Tuning a nanobody against a WYL domain-containing protein

The nanobody covers an arginine-rich surface of its target, a WYL domain-containing protein. This surface is formed by a helix near the start of the chain, a short helical turn near the far end, and neighbouring strands.

Target sequence: MNRIKSSQQASSRSHAISRVRQQVSKAMRDPDRWVIRITYRDADGVVTDRRVSPTRWKNDYLFRALCTGRGDHRQFDIRRIESIKLDNAADVLMHEGVIKK

Starting nanobody: EVQLQASGGGLVQPGGSLRLSCAASGITLSDYVVSWYRQAPGKQREVVATILSRYITDYQDSVEGRFTISRDMAKNTVYLQMNSLKPEDTAVYFCNAVGLFDDDEEYWGQGTQVTVSS

Here is the predicted structure of the unmutated complex.
Amino acid sequence: MNRIKSSQQASSRSHAISRVRQQVSKAMRDPDRWVIRITYRDADGVVTDRRVSPTRWKNDYLFRALCTGRGDHRQFDIRRIESIKLDNAADVLMHEGVIKK
Amino acid sequence: EVQLQASGGGLVQPGGSLRLSCAASGITLSDYVVSWYRQAPGKQREVVATILSRYITDYQDSVEGRFTISRDMAKNTVYLQMNSLKPEDTAVYFCNAVGLFDDDEEYWGQGTQVTVSS
Repeated sequence: MNRIKSSQQASSRSHAISRVRQQVSKAMRDPDRWVIRITYRDADGVVTDRRVSPTRWKNDYLFRALCTGRGDHRQFDIRRIESIKLDNAADVLMHEGVIKK
Repeated sequence: EVQLQASGGGLVQPGGSLRLSCAASGITLSDYVVSWYRQAPGKQREVVATILSRYITDYQDSVEGRFTISRDMAKNTVYLQMNSLKPEDTAVYFCNAVGLFDDDEEYWGQGTQVTVSS
């Protein structure tokens, strides 16, 4: 019953991952308008909630992003994203501006 | 040995509901992309729904809003809840698992027949 990857199954997994990639890329292309809010499962299984501004792809799965509010760059694997939502970057910038002292 | 055990098919009237189950042994499904496929007589096998992670799912347009794919990690089982069933949903349904990090790793379950007929 087990088979080497078929073109249709490869297309299905690739399609699902491509949709996540497209959301990341959308925020990357228009960082003044979009950030992403993700829940992310690290290699140790710890899940965190983050809002990040993607800056560049390293390869088909790995991207780098600025963690909002701290300025740190970190690397993320789209296969480890548990949920993803595009958020309005203006709300993040406006919130940071209001909090500034 | 890796096994995917699909079940839950049956005969149902239009508008009815069924829940298919795909129970796995020998692998932990959270490390796999799991899909339900279906094949109607005389047609090519087609993907119906895919679950990449707990909240990231993808559906064929014709079933979106009616079918829900979900995962129970405690039972190592993926489900397909099929609501508002139509005669065109009649097919043999198969579950499939592909490695999340290794797309050369692939397993198929046996088919389960779904028949929607008045």

Every structure and effect on binding described here is computed, not measured. Residues are numbered sequentially along each chain, not by an antibody scheme.

At the start, the nanobody's second binding loop, CDR2, reaches from the target's helix to its strand at Glu82 and Ser83. CDR1 and nearby framework residues meet the helix around target Ser12, while CDR3 lies against target Arg13, Arg79 and Arg80. Each candidate is made from, and compared with, the parent sequence, meaning the best design so far.

Candidate 1. S53G+Y55H, in CDR2, is predicted to bind far more tightly. Gly53 gives up the serine's hydrogen bonds to the target backbone at Ile81 and Glu82, while His55 keeps the tyrosine's backbone bond to target Glu82 and its contact with Ser83. Between them, binder Arg54 gains a backbone hydrogen bond and a salt bridge with target Glu82. Glycine's flexibility may let the loop settle against the strand, though neither change is tested alone. Both are carried forward.

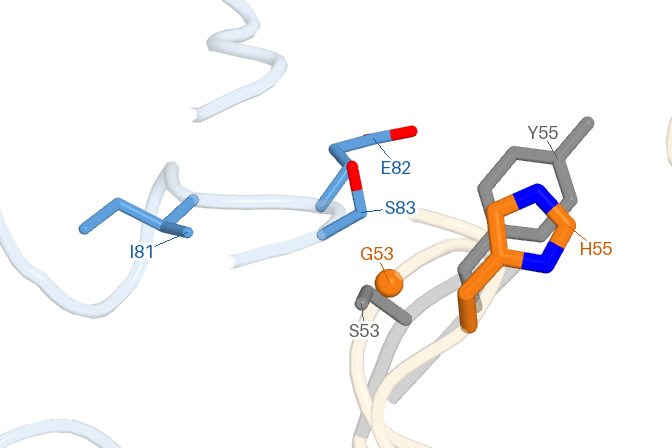
S53G+Y55H beside target Ile81, Glu82 and Ser83, with old side chains gray, new ones orange and target residues blue. Throughout, dashed lines are the polar contacts of just the one model drawn; the discussion ignores those that don't recur across predictions.

Candidate 2. L52M, also in CDR2, is predicted to stabilize the complex. Methionine rests on Ala16 and Ile17 of the target helix, just as leucine does. Its longer, more flexible side chain may fit this nonpolar patch better, but the contacts alone do not explain the gain. Met52 joins the parent sequence.

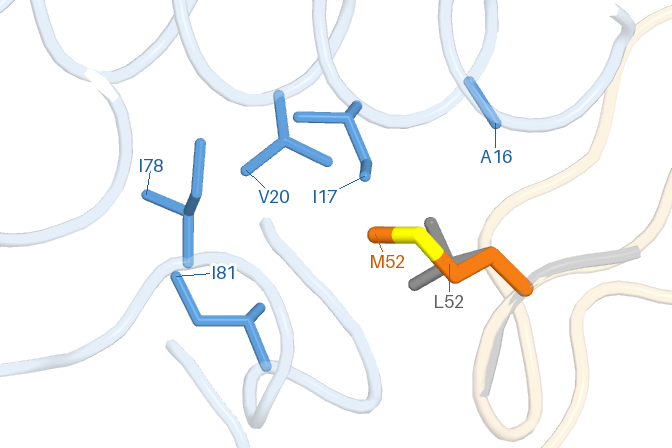
L52M with target Ala16, Ile17, Val20, Ile78 and Ile81.

Candidate 3. With S35D+I56V, the nanobody is predicted to bind more weakly. In CDR1, Asp35 preserves the serine's hydrogen bond to target Ser12. In CDR2, Ile56 spans target Val20, Ile81, Glu82 and Ser83, whereas the shorter valine reaches only Val20. Lost packing is a plausible cause, although the new charge may also matter. Neither change is kept.

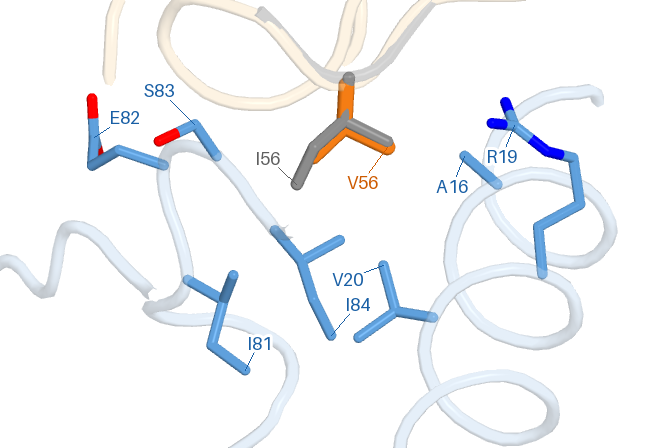
I56V among target residues including Val20, Ile81, Glu82 and Ser83.

Candidate 4. R54Y, in CDR2, is predicted to destabilize the complex. Tyrosine retains the backbone pairing with target Glu82 but loses the arginine's additional hydrogen bonding and packing there. A flexible, positive side chain probably suits this acidic residue better than an aromatic ring does, and Arg54 stays.

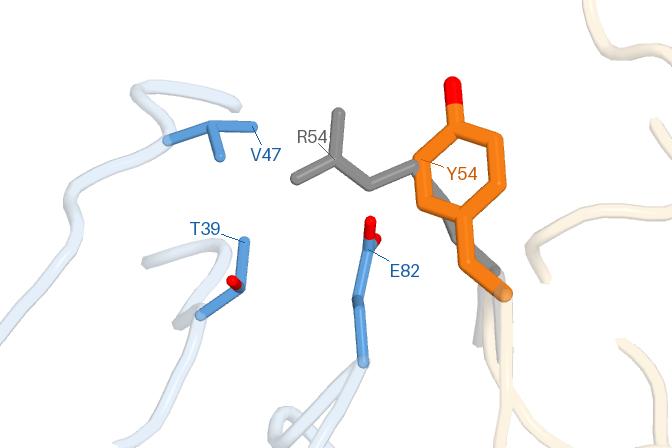
R54Y with target Thr39, Val47 and Glu82.

Candidate 5. D31Q+L100D is predicted to bind far more weakly and is dropped. In the parent sequence, Asp31 of CDR1 forms a salt bridge with target Arg41, and Leu100 of CDR3 lies against target Arg79 while its backbone bonds to Arg13. The candidate has no reliably modelled binding position, so its contacts are unknown. Losing either the charge or the nonpolar packing could be responsible.

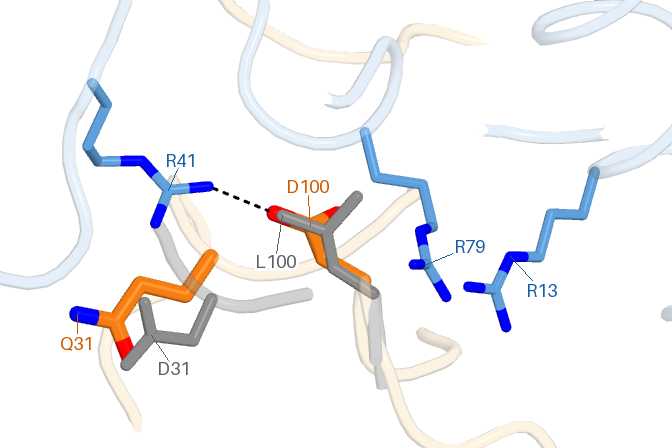
D31Q+L100D with target Arg13, Arg41 and Arg79.

Candidate 6. G53P+G99D is predicted to destabilize the complex greatly. Binder Gly53 only grazes target Ile81 and Glu82, and Gly99, in CDR3, makes a backbone hydrogen bond to target Arg13. No dependable arrangement emerges for the replacements. Glycine allows backbone shapes that other residues, especially proline, resist, so either loop may be distorted. Both glycines remain.

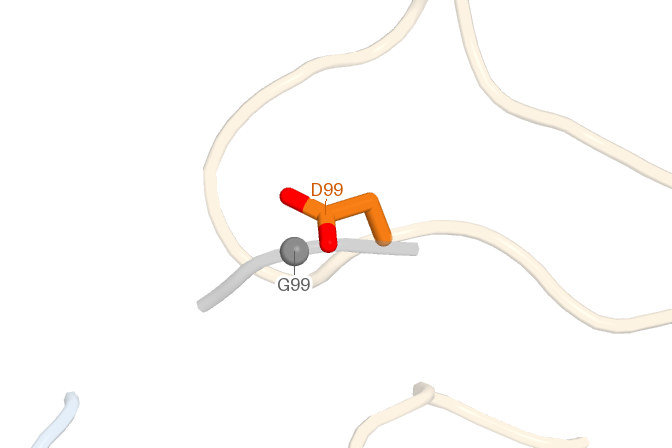
The G99D site, with no target residue near enough to be drawn.

Candidate 7. The pair I56H+L100E is predicted to bind much more weakly. It puts polar side chains where binder Ile56 fits between target Val20 and the strand, and where Leu100 leans on target Arg79. The nanobody can no longer be placed with confidence, so a loss of nonpolar packing is only an inference. The parent sequence stands.

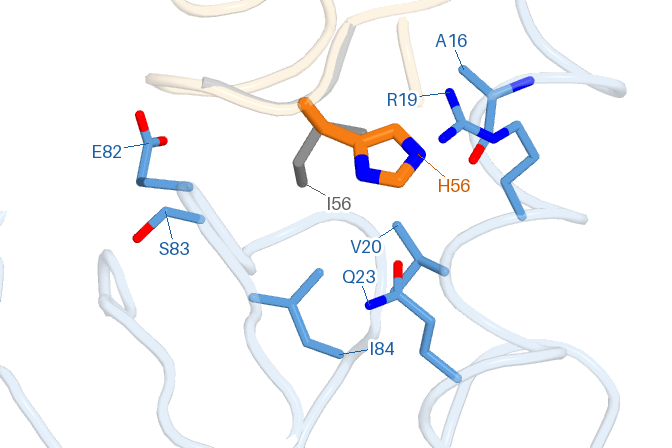
I56H, laid onto the parent sequence's pose, near target Val20, Glu82 and Ser83.

Candidate 8. M52L+G53R is predicted to destabilize the complex severely and is discarded. Leu52 still touches target Ala16 and Ile17. Arg53, unlike glycine, presses on target Ile81 and Glu82 and forms a salt bridge with the latter, but it also approaches the like-charged target Arg41. The nanobody shifts, its Ser30 and Asp31 lose their bonds to Arg41, and its Arg54 loses the backbone pairing with Glu82. Undoing Met52 probably costs something, and the new salt bridge seems poor compensation for the displaced contacts.

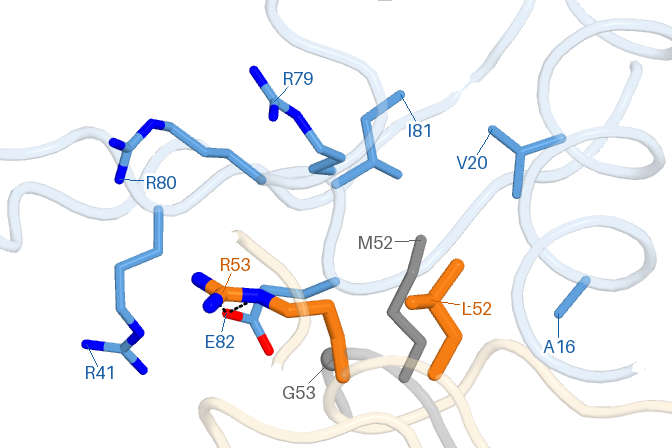
M52L+G53R with target residues including Ala16, Arg41, Ile81 and Glu82.

Candidate 9. With R54H+I56R, the nanobody is predicted to bind far more weakly, and neither change is kept. They replace the CDR2 arginine that lies along target Glu82 and the isoleucine that covers target Val20 and Ile81. The resulting model is too uncertain to show new contacts. A long, charged side chain may fit badly in the isoleucine's place, but the histidine could share the blame.

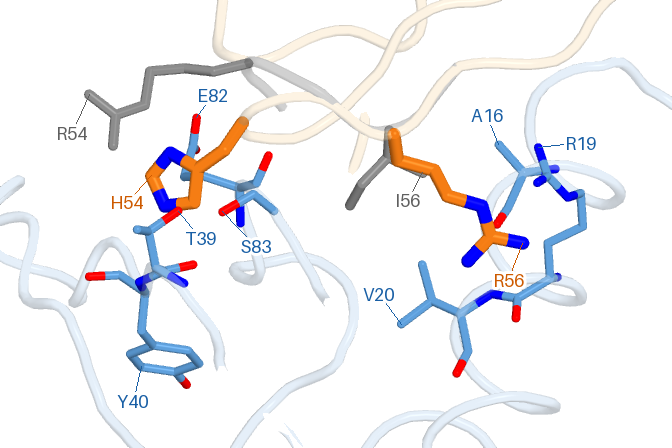
R54H+I56R, laid onto the parent sequence's pose, near target Arg19, Val20 and Glu82.

Candidate 10. G99D+F101A, both in CDR3, is predicted to destabilize the complex sharply. In the parent sequence, the Gly99 backbone bonds to target Arg13 and the Phe101 ring rests on target Arg79 and Arg80. The candidate yields no trustworthy binding geometry. Alanine lacks the broad face that a ring offers to arginines, but G99D also appears in candidate 6 and might account for the loss itself. The pair is set aside.

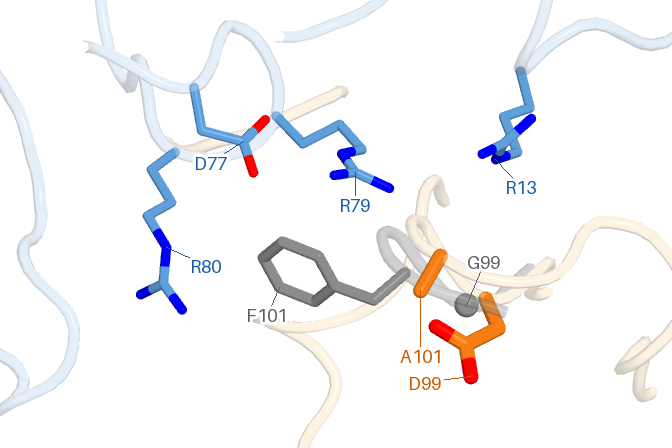
G99D+F101A with target Arg13, Asp77, Arg79 and Arg80.

Candidate 11. L100D on its own is predicted to bind far more weakly. Leucine's contacts with target Arg13 and Arg79 give way to a complex that cannot be modelled reliably, so this change could suffice to explain candidate 5. An acid might seem a natural partner for arginines, but they also offer nonpolar stems, and packing against Arg79 appears to matter more here. Candidate 7 is consistent with that reading. Leu100 stays.

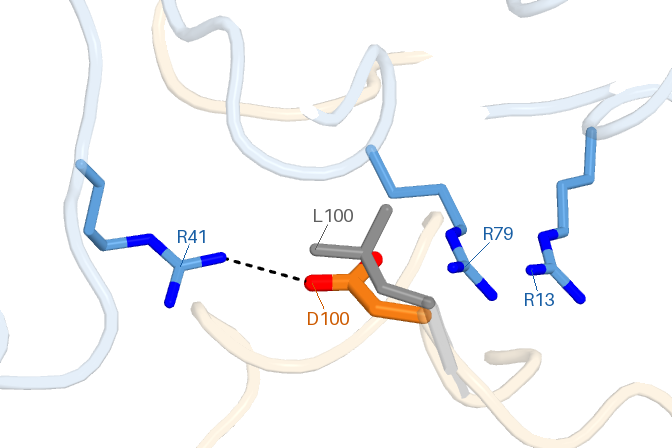
L100D with target Arg13, Arg41 and Arg79.

Candidate 12. D58I+D103P is predicted to bind more tightly. In CDR2, Asp58 has a hydrogen bond to target His15 and a salt bridge with Arg19; isoleucine instead lies across His15, Ala16 and Arg19. In CDR3, Pro103 keeps the aspartate's packing against target Arg13 without its salt bridge. Broader nonpolar contact, a stiffer loop or both may outweigh the lost charge pairs. Both changes enter the parent sequence.

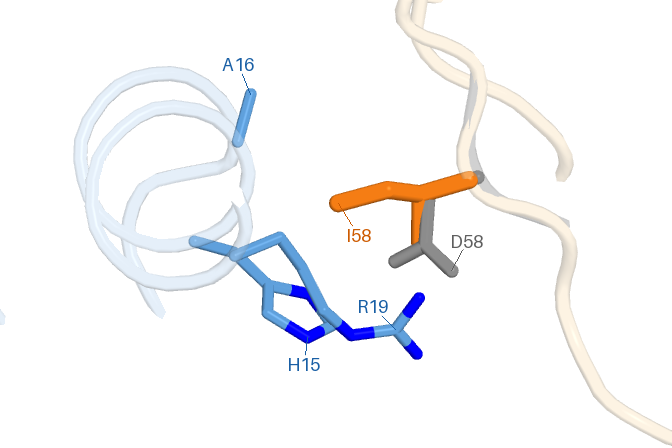
D58I with target His15, Ala16 and Arg19.

Candidate 13. V33Q+I58S is predicted to destabilize the complex greatly and is not kept. In CDR1, Gln33 trades valine's packing against target Arg13 for a hydrogen bond to its backbone, while Ser58 touches only target His15. The nanobody moves: its Ile56 gains contact with target Ala16, but its Thr50 leaves target Ser12, and its Gly99 and Leu100 lose their backbone bonds to Arg13. The disturbed CDR3 and thinner coverage of the helix may both contribute.

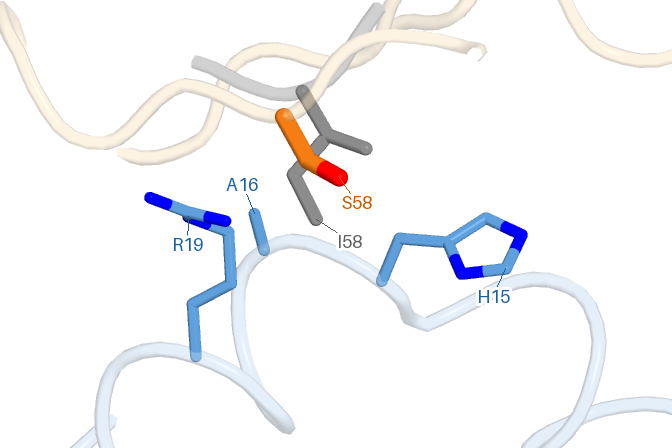
I58S with target His15, Ala16 and Arg19.

Candidate 14. The combination R54G+G99A is predicted to bind more weakly. Both positions keep their backbone hydrogen bonds, Gly54 to target Glu82 and Ala99 to target Arg13. What disappears is the arginine's packing and salt bridge with Glu82. That echoes candidate 4, although a cost from alanine cannot be excluded. The parent sequence is retained.

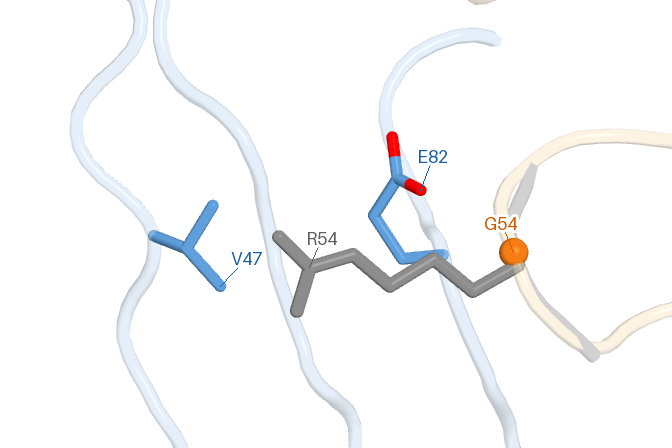
R54G with target Val47 and Glu82.

Candidate 15. T50I+G53S, in CDR2, is predicted to bind much more weakly and is dropped. Ile50 touches target Ser12 as threonine does, and Ser53 adds a hydrogen bond to the backbone of target Ile81 and closer contact with Glu82. Yet the nanobody shifts, with the same losses as in candidate 8: its Ser30 and Asp31 release target Arg41, and its Arg54 loses backbone pairing with Glu82. The recurrence suggests that a side chain at position 53 crowds the loop, though no candidate isolates it.

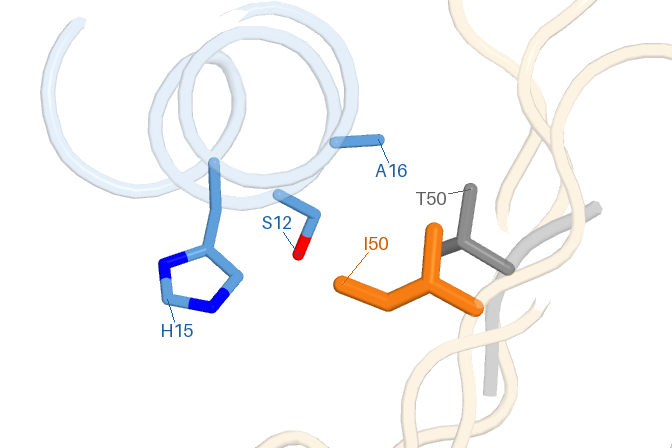
T50I with target Ser12, His15 and Ala16.

Candidate 16. I58V is predicted to bind about as tightly as the parent sequence. Valine keeps contact with target His15 and Ala16 but falls short of Arg19, while binder Glu106 gains contact with target Gln9. A smaller branched, nonpolar side chain seems adequate here but brings no advantage, so Ile58 remains.

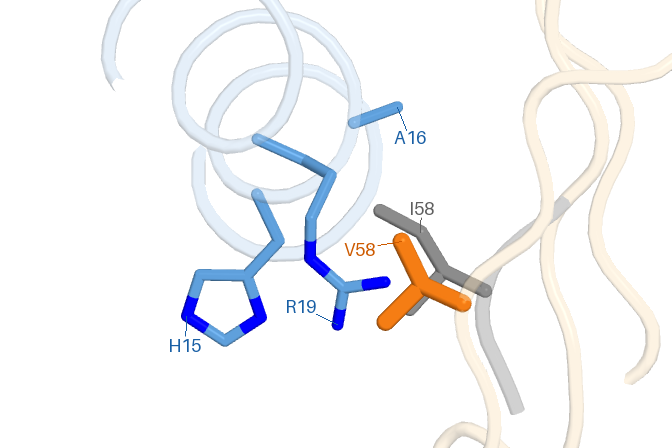
I58V with target His15, Ala16 and Arg19.

The best design overall is candidate 12, which carries L52M+S53G+Y55H+D58I+D103P. It has a confidently modelled interface and is predicted to bind far more tightly than the starting nanobody.

Final sequence: EVQLQASGGGLVQPGGSLRLSCAASGITLSDYVVSWYRQAPGKQREVVATIMGRHITIYQDSVEGRFTISRDMAKNTVYLQMNSLKPEDTAVYFCNAVGLFDPDEEYWGQGTQVTVSS

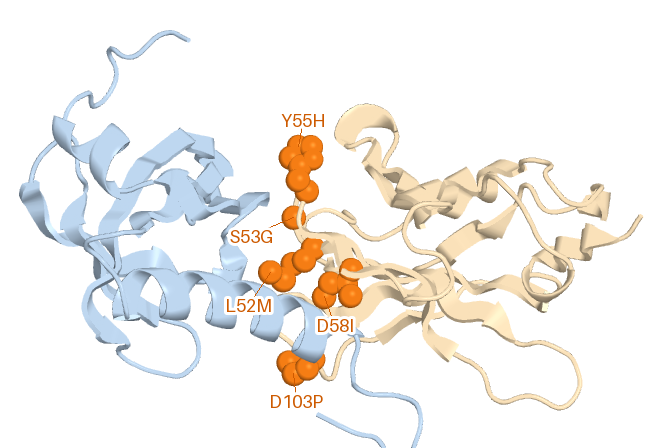
The whole final complex, with the target pale blue, the binder pale orange and side chains that differ from the start as orange spheres.

Against this target, the predictions favor a CDR2 that covers the helix with nonpolar side chains: methionine at 52 on target Ala16 and Ile17, isoleucine at 56 between Val20 and the strand, and isoleucine or valine at 58 over His15 and Ala16. They also favor glycine at 53 and arginine at 54, with the backbone of binder residues 54 and 55 paired to target Glu82. In CDR1 of the favored model, Asp31 meets target Arg41 and Val33 rests on target Arg13. In CDR3, Gly99 and Leu100 hold that same Arg13 through their backbones, Pro103 lies against it, and the large hydrophobic side chains of Leu100 and Phe101 together cover target Arg79 and Arg80.

The clearest things to avoid are aspartate at binder position 100 and tyrosine at 54. Paired changes also argue, less directly, against replacing the glycines at 53 and 99 or putting smaller or polar side chains at 56. Despite the target's many arginines, the predictions favor snug packing and intact backbone hydrogen bonds over added negative charge.